# An antibody Fv against an S4 domain-containing protein

Our target was an S4 domain-containing protein from Gammaproteobacteria: MTQEINLKSEISATHTGLRLDQALAELFPDYSRTRIKEWILDGKVSVDGTVVNKPREKVLESQEIEV

The starting Fv, numbered sequentially along each chain, was: VH: QVQLQESGPGLVKPSETLSLTCTVSGGSIDDGAYYWGWIRQPPGKGLEWIGSIYYTGKAYYNPSLKSRVTISVDTSKNQFSLKMNSMTAADTAVYYCARSEVLYGSDNPPRGFLAFYYWGQGTLVTVSS VL: QSALTQPPSVSGAPGQRVAISCTGSSANNVNRDRVHWYQQLPRTAPKLLIYGNNNRPSGVPDRFSGSQSGTSASLVITGLQPEDEADYFCQSSGKSYKYKVFGTGTKVTVL

Structure prediction before any mutation:
């Protein structure tokens, strides 16, 4: 059985404008920014149901992030 | 410099559907930094947020209007659009399109605030038989 | 449905101080999302005047300032000028940040 990480969070006003990789690192502190960046580049992160593979994409309030 | 321009009919009959388009120039809708919004203002009254859309097509709506509003984006034309069904006289208003963008305050580290910084000039829509 | 409550009008003589309140309910959580303020001169589109923690965009005079506490926020205009005669709207998000709520609007009259 593969290891599945199923992480969800909604972007709040306090995270608006952060890079996607930085926002995820703050939301999920158990994982390094480097590990999170790899997930994003590998297409394992979605924003409001659409895959985003750019670690530098800025997040906006109300967006739902899923890994 | 980004500019927004509303277009569509100025007159709509009761019960029919309003269709408005906002054309964006000097910038791109296909950009992950922005929400694109519709706001209306009945003559002599206040502002009402109708909804906003992200470039992916994800939209958020005012709950009081959600049942009859659809906002869409066409990134190839650099436009986003409003459709509002079942128009009544109460829907007579100036309709604005606007870009909500991240502005930074003095926090350390900097935090962003989404605000409607760029507005179209507005278009009056009158609902009359 | 829910709007942020503002006084319908305030007035002052040139040079005076006026303040505009913006009050939310439990559905409109002013203290979570910081308040934005828009100025609307007659027959024009709204213009962003203040955002977040009383921040002024470039070109907005420092006589405009804002604050918030709990479910209430204020816009303060000091040194009132004739060109400040306009409508002013506050704006915040709902509890979920998924929608935006404008205030009822305040007409500022310069005497």
């Amino acid at each position: 059985m593969t290891q599945e990480i199923n992480l969800k969070s909604e972007i709040s006003a306090t995270h608006t404008g952060l890079r996607l990789d930085q926002a995820l690192a703050e939301l999920f502190p158990d994982y390094s920014r480097t590990r999170i960046k790899e997930w994003i580049l590998d297409g394992k992160v979605s924003v409001d149901g659409t895959v985003v593979n750019k670690p530098r994409e800025k997040v906006l309030e109300s967006q739902e992030i899923e890994v | 410099q980004v500019q927004l321009q509303e277009s569509g009919p100025g007159l709509v009959k009761p019960s029919e559907t309003l269709s408005l388009t906002c054309t964006v120039s000097g910038g791109s809708i296909d950009d992950g930094a922005y929400y694109w919004g519709w706001i209306r203002q009945p003559p002599g009254k206040g502002l009402e947020w109708i909804g906003s859309i992200y470039y992916t097509g994800k939209a958020y709506y005012n709950p009081s209007l959600k049942s009859r509003v659809t906002i869409s984006v066409d990134t190839s034309k650099n436009q986003f659009s409003l459709k509002m069904n079942s128009m009544t006289a109460a829907d007579t208003a100036v309709y604005y399109c606007a870009r909500s963008e991240v502005l930074y305050g003095s926090d350390n580290p900097p935090r962003g605030f989404l605000a409607f910084y760029y507005w179209g000039q507005g278009t009056l829509v009158t609902v009359s038989s | 449905q829910s709007a942020l409550t503002q006084p319908p009008s305030v007035s002052g003589a040139p040079g005076q101080r006026v303040a505009i309140s913006c009050t939310g309910s439990s559905a409109n959580n002013v203290n979570r999302d910081r308040v934005h303020w828009y100025q609307q001169l007659p027959r024009t589109a709204p213009k962003l005047l203040i955002y977040g923690n009383n921040n002024r965009p470039s070109g907005v005079p420092d006589r405009f300032s804002g604050s918030q506490s709990g479910t209430s926020a204020s816009l303060v205009i000091t040194g009132l000028q004739p060109e400040d005669e306009a409508d002013y709207f506050c704006q915040s998000s709902g509890k979920s940040y998924k929608y935006k709520v404008f205030g009822t609007g305040t007409k500022v009259t310069v005497l």

Every structure here, and every gain, loss or lack of change in binding, was estimated by computation rather than measured.

## CDR-H3 and the light-chain loops

We began with VH P110G, and computed binding went up. The proline in CDR-H3 had grazed target L18; glycine also brushed T16 and G17, and VL D33 no longer sat near the like-charged target E61. Removing proline's rigid ring may have let the loop settle. This became the working design.

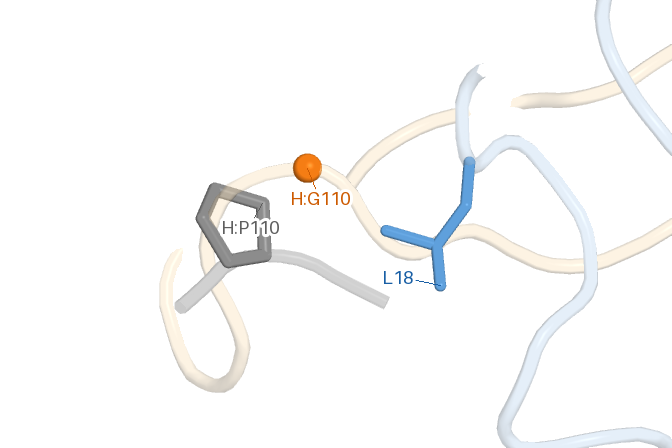
VH P110G beside target L18, with the old side chain in gray, the new in orange and target residues in blue. Only one of the repeated predictions is pictured each time, with dashes for its possible hydrogen bonds; the text goes by what most predictions agree on, which may be fewer bonds.

The next candidate, VH G110K + VL Y97F, left computed binding about level and was set aside. Lysine made only glancing contacts. In CDR-L3, phenylalanine stopped packing on target E61 but kept the contact with A13 and the backbone hydrogen bond to S62.

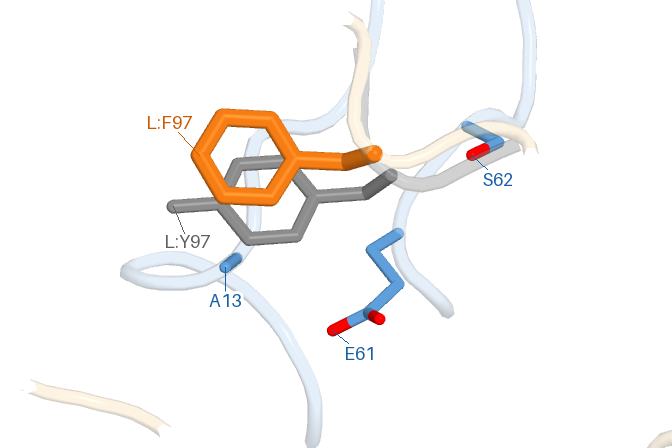
VL Y97F with target A13, E61 and S62.

VL R34S was predicted to impair binding. This CDR-L1 arginine had rested against target A13 and hydrogen-bonded to its backbone. Serine, probably too short to reach, made no lasting contact, and new interactions elsewhere did not make up the difference.

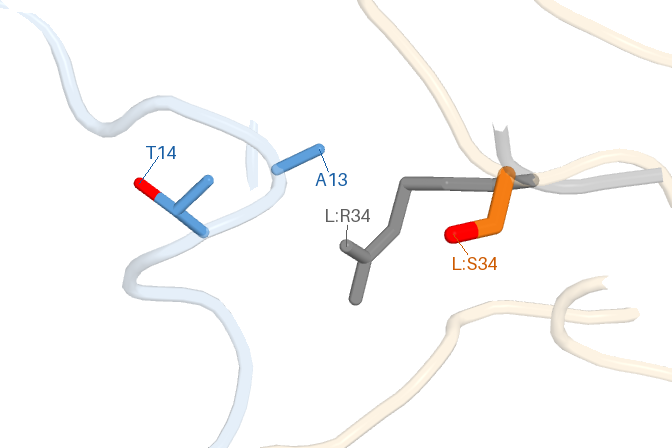
VL R34S with target A13 and T14.

With VH G112T + L114W, the modelled interface deteriorated. In CDR-H3, the glycine had formed a backbone hydrogen bond with target T16, while the leucine lay against T16, L60 and E61. No reliable pose emerged, so crowding by either larger side chain remained a guess.

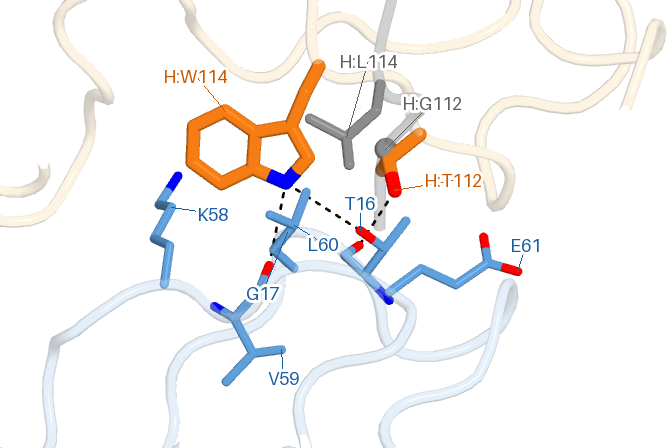
VH G112T + L114W with target T16, G17, L60 and E61.

The calculation was indifferent to VL Y97N. Asparagine preserved the packing on target A13 and E61 and the backbone bond to S62, suggesting that this position did not need an aromatic ring.

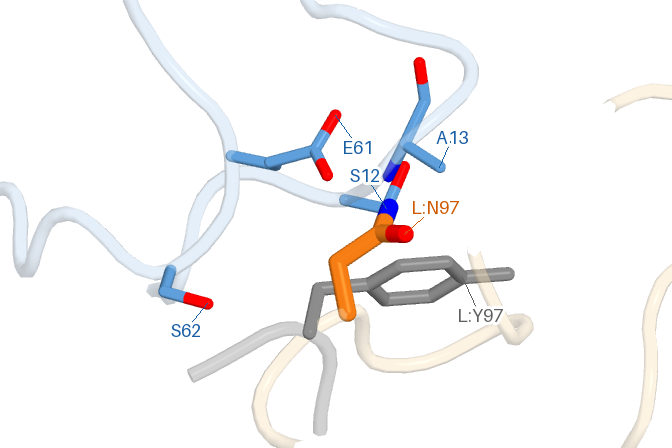
VL Y97N with target A13, E61 and S62.

Next door, VL K98R made little predicted difference. Arginine retained the backbone bond to target S62, packed against that residue and added a salt bridge to E10. Such surface charge pairs often gain little over their interactions with water.

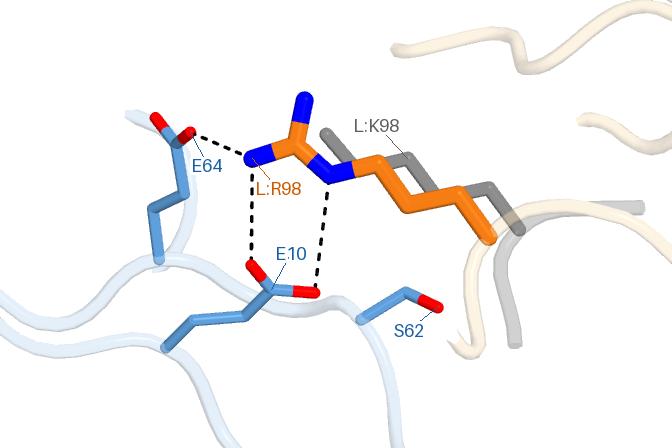
VL K98R with target E10, S62 and E64.

Computed binding also held steady with VH Y34K + VL R34I. Lysine in CDR-H1 skimmed target L60, as tyrosine had. Isoleucine lost the arginine's hydrogen bond and only grazed A13, while VH A33 gained packing on target K58. The arginine was thus dispensable in this pairing, perhaps through compensation.

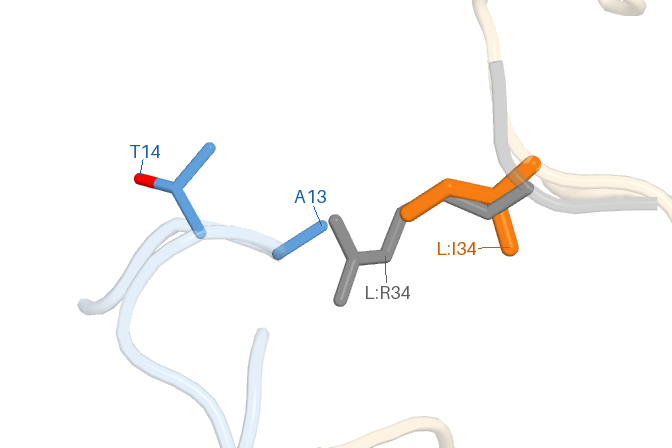
VL R34I with target A13 and T14.

VL S93Y had no clear effect on predicted binding. Where the CDR-L3 serine had hardly reached target E61, tyrosine packed against it and formed a hydrogen bond. The extra contact brought no advantage, so the working design still carried only VH P110G.

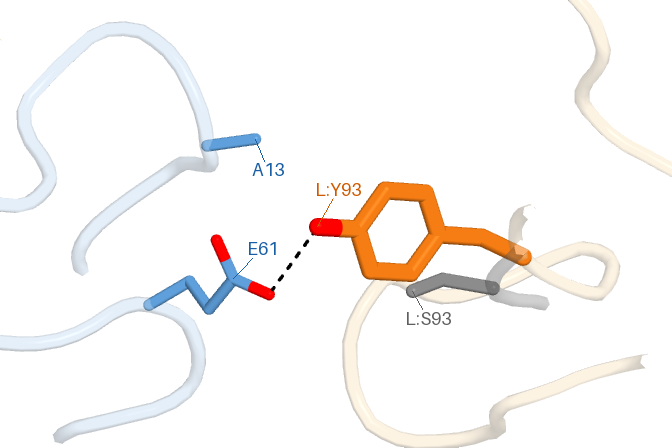
VL S93Y with target A13 and E61.

The calculation disfavored VH Y54A + V102Y. The CDR-H2 tyrosine had packed on target L60 and hydrogen-bonded to Q63, and the CDR-H3 valine had sat against G17. Losing one ring or squeezing in another could have hurt, but the pose was too uncertain to tell.

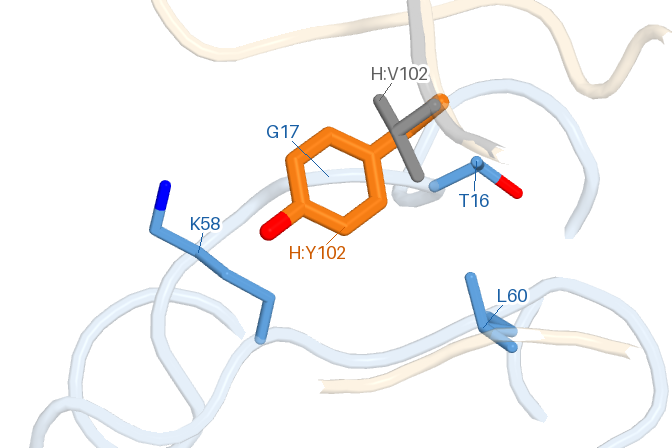
VH V102Y with target T16, G17, K58 and L60.

VH G110V left computed binding essentially unchanged, although valine packed on target L18. Together with the lysine candidate, this suggested that the earlier gain came from removing proline rather than from a need for glycine.

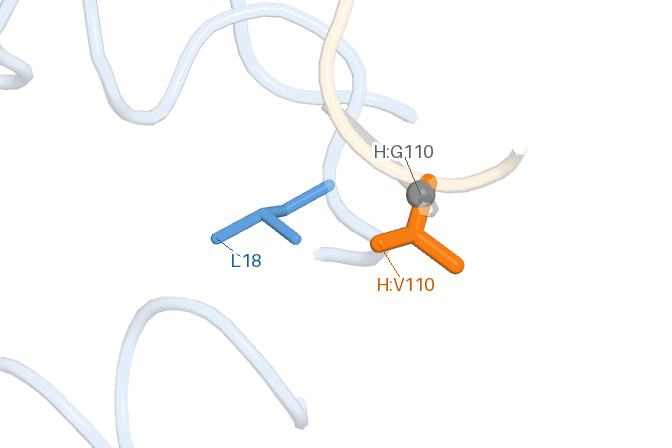
VH G110V with target L18.

For VL R34A + K100I, computed binding went down. These replacements removed the arginine that held target A13 and the CDR-L3 lysine that formed a salt bridge with E61. No dependable pose was found, and the cost could not be assigned to either alone.

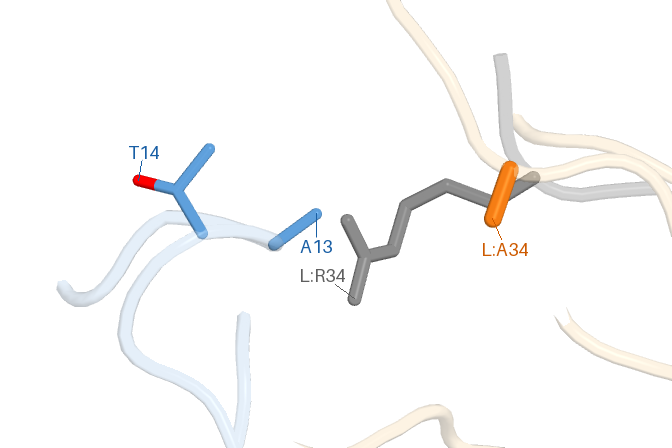
VL R34A with target A13 and T14.

## CDR-H1, CDR-H2 and the surrounding loops

VH Y34Q + VL G94D was predicted to improve binding, and both replacements entered the working design. The contacts did not explain why. Glutamine brushed target L60 much as tyrosine had, and neither residue at VL 94, in CDR-L3, engaged the target steadily. VH A33 gained packing on target K58, but hydrogen bonds from VH Y35, Y54 and Y60 disappeared.

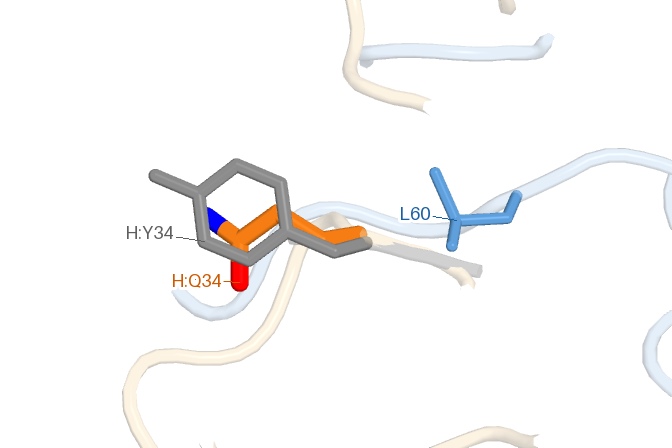
VH Y34Q with target L60.

VH K58R was neutral in the calculation and was not retained. In CDR-H2, arginine kept the lysine's packing on target D48 and added salt bridges to D48 and E64. Once again, added charge pairs did not translate into a predicted gain.

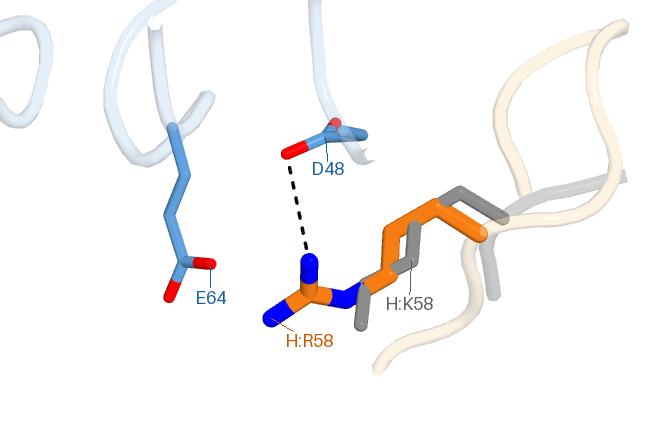
VH K58R with target D48 and E64.

The modelled interface improved with VH A33G, which joined the working design. Alanine had packed on target K58, whereas glycine only skimmed E57, K58 and L60. However, the backbone of VH D30 now hydrogen-bonded to target K54, and VH Y55 packed on E57. Dropping the methyl group may have let CDR-H1 and its neighbor seat better.

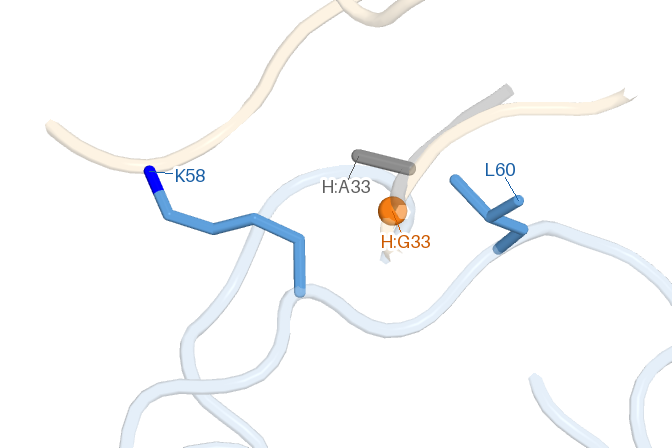
VH A33G with target K58 and L60.

Computed binding fell sharply with VH G32R + Q34L. Arginine packed on target E57 and formed a salt bridge where glycine had scarcely reached, and leucine still only grazed L60. Meanwhile, VH Y54 and Y55 lost hydrogen bonds to E57, and VH D30 lost its bond to K54. Arginine may have displaced a better network, though it was not tested alone.

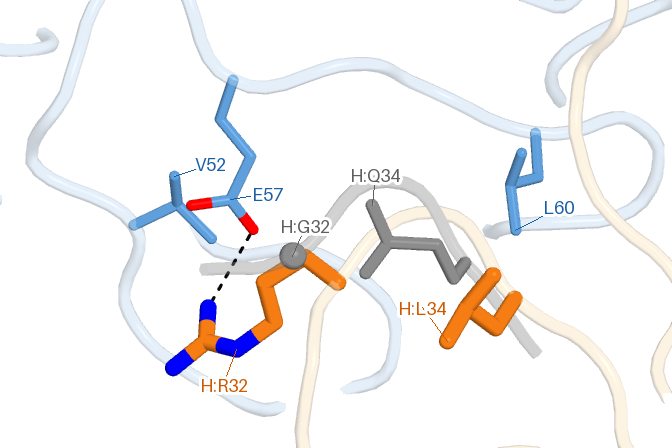
VH G32R + Q34L with target V52, E57 and L60.

VH Y54Q + Y104R was strongly disfavored by the calculation. VH Y54 had hydrogen-bonded to target E57 and packed on L60; glutamine made only faint contacts. VH Y104, in CDR-H3, had lain against target G17 and hydrogen-bonded to its backbone and to K58. Arginine held none of these, perhaps repelled by that lysine. Either loss could have driven the decline.

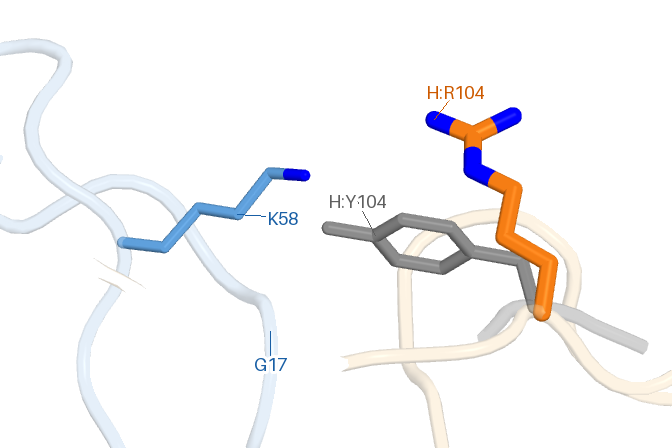
VH Y104R with target G17 and K58.

VH Y35N was predicted to weaken binding. The CDR-H1 tyrosine had packed on target L60, which asparagine hardly touched, and the bond from VH D30 to target K54 vanished too. A small polar side chain was probably a poor cover for that leucine.

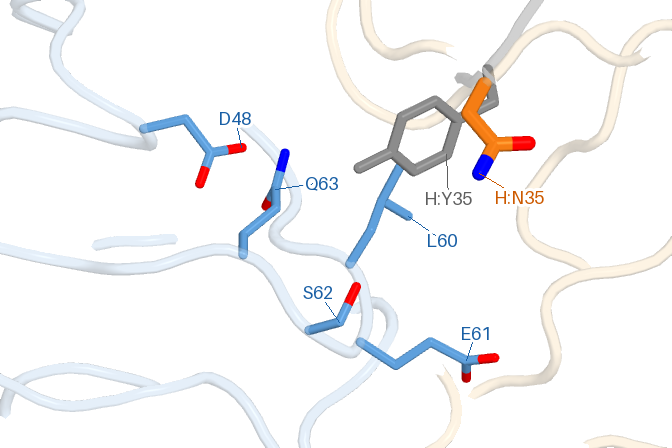
VH Y35N with target D48, L60, E61, S62 and Q63.

## The whole interface

The best design carried VH A33G + Y34Q + P110G and VL G94D. Its computed binding was far above that of the start, with moderate confidence in the modelled interface.

Its sequence was: VH: QVQLQESGPGLVKPSETLSLTCTVSGGSIDDGGQYWGWIRQPPGKGLEWIGSIYYTGKAYYNPSLKSRVTISVDTSKNQFSLKMNSMTAADTAVYYCARSEVLYGSDNPGRGFLAFYYWGQGTLVTVSS VL: QSALTQPPSVSGAPGQRVAISCTGSSANNVNRDRVHWYQQLPRTAPKLLIYGNNNRPSGVPDRFSGSQSGTSASLVITGLQPEDEADYFCQSSDKSYKYKVFGTGTKVTVL

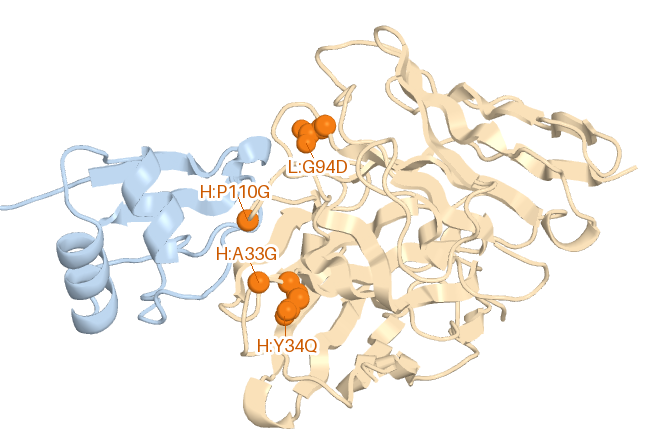
The final complex, with the target in pale blue, the binder in pale orange and side chains that differ from the start as orange spheres.

So what did this target want? The predictions favored large side chains around target L60, supplied by VH Y35, Y54 and L114; of these, only VH Y35 was tested alone. They also favored keeping tyrosines that could both pack and hydrogen-bond: VH Y54 and Y55 near target E57, and VH Y104 at target G17 and K58.

Elsewhere, the preferred design used its backbone. VH G110 and G112 bonded to the backbones of target L18 and T16, and glycine at VH 33 accompanied a new bond to target K54. VH R111 and VL K100 paired with target E26 and E61, while VL R34 reached A13. VL 93, 97 and 98 tolerated the replacements tried.

The calculations argued against proline at VH 110, serine at VL 34, and stripping the aromatic cover from target L60. Paired replacements also cautioned against added bulk at VH 32, 102, 112 and 114. Extra salt bridges alone earned nothing; the predictions favored preserving the existing packing and giving the loops room to fit.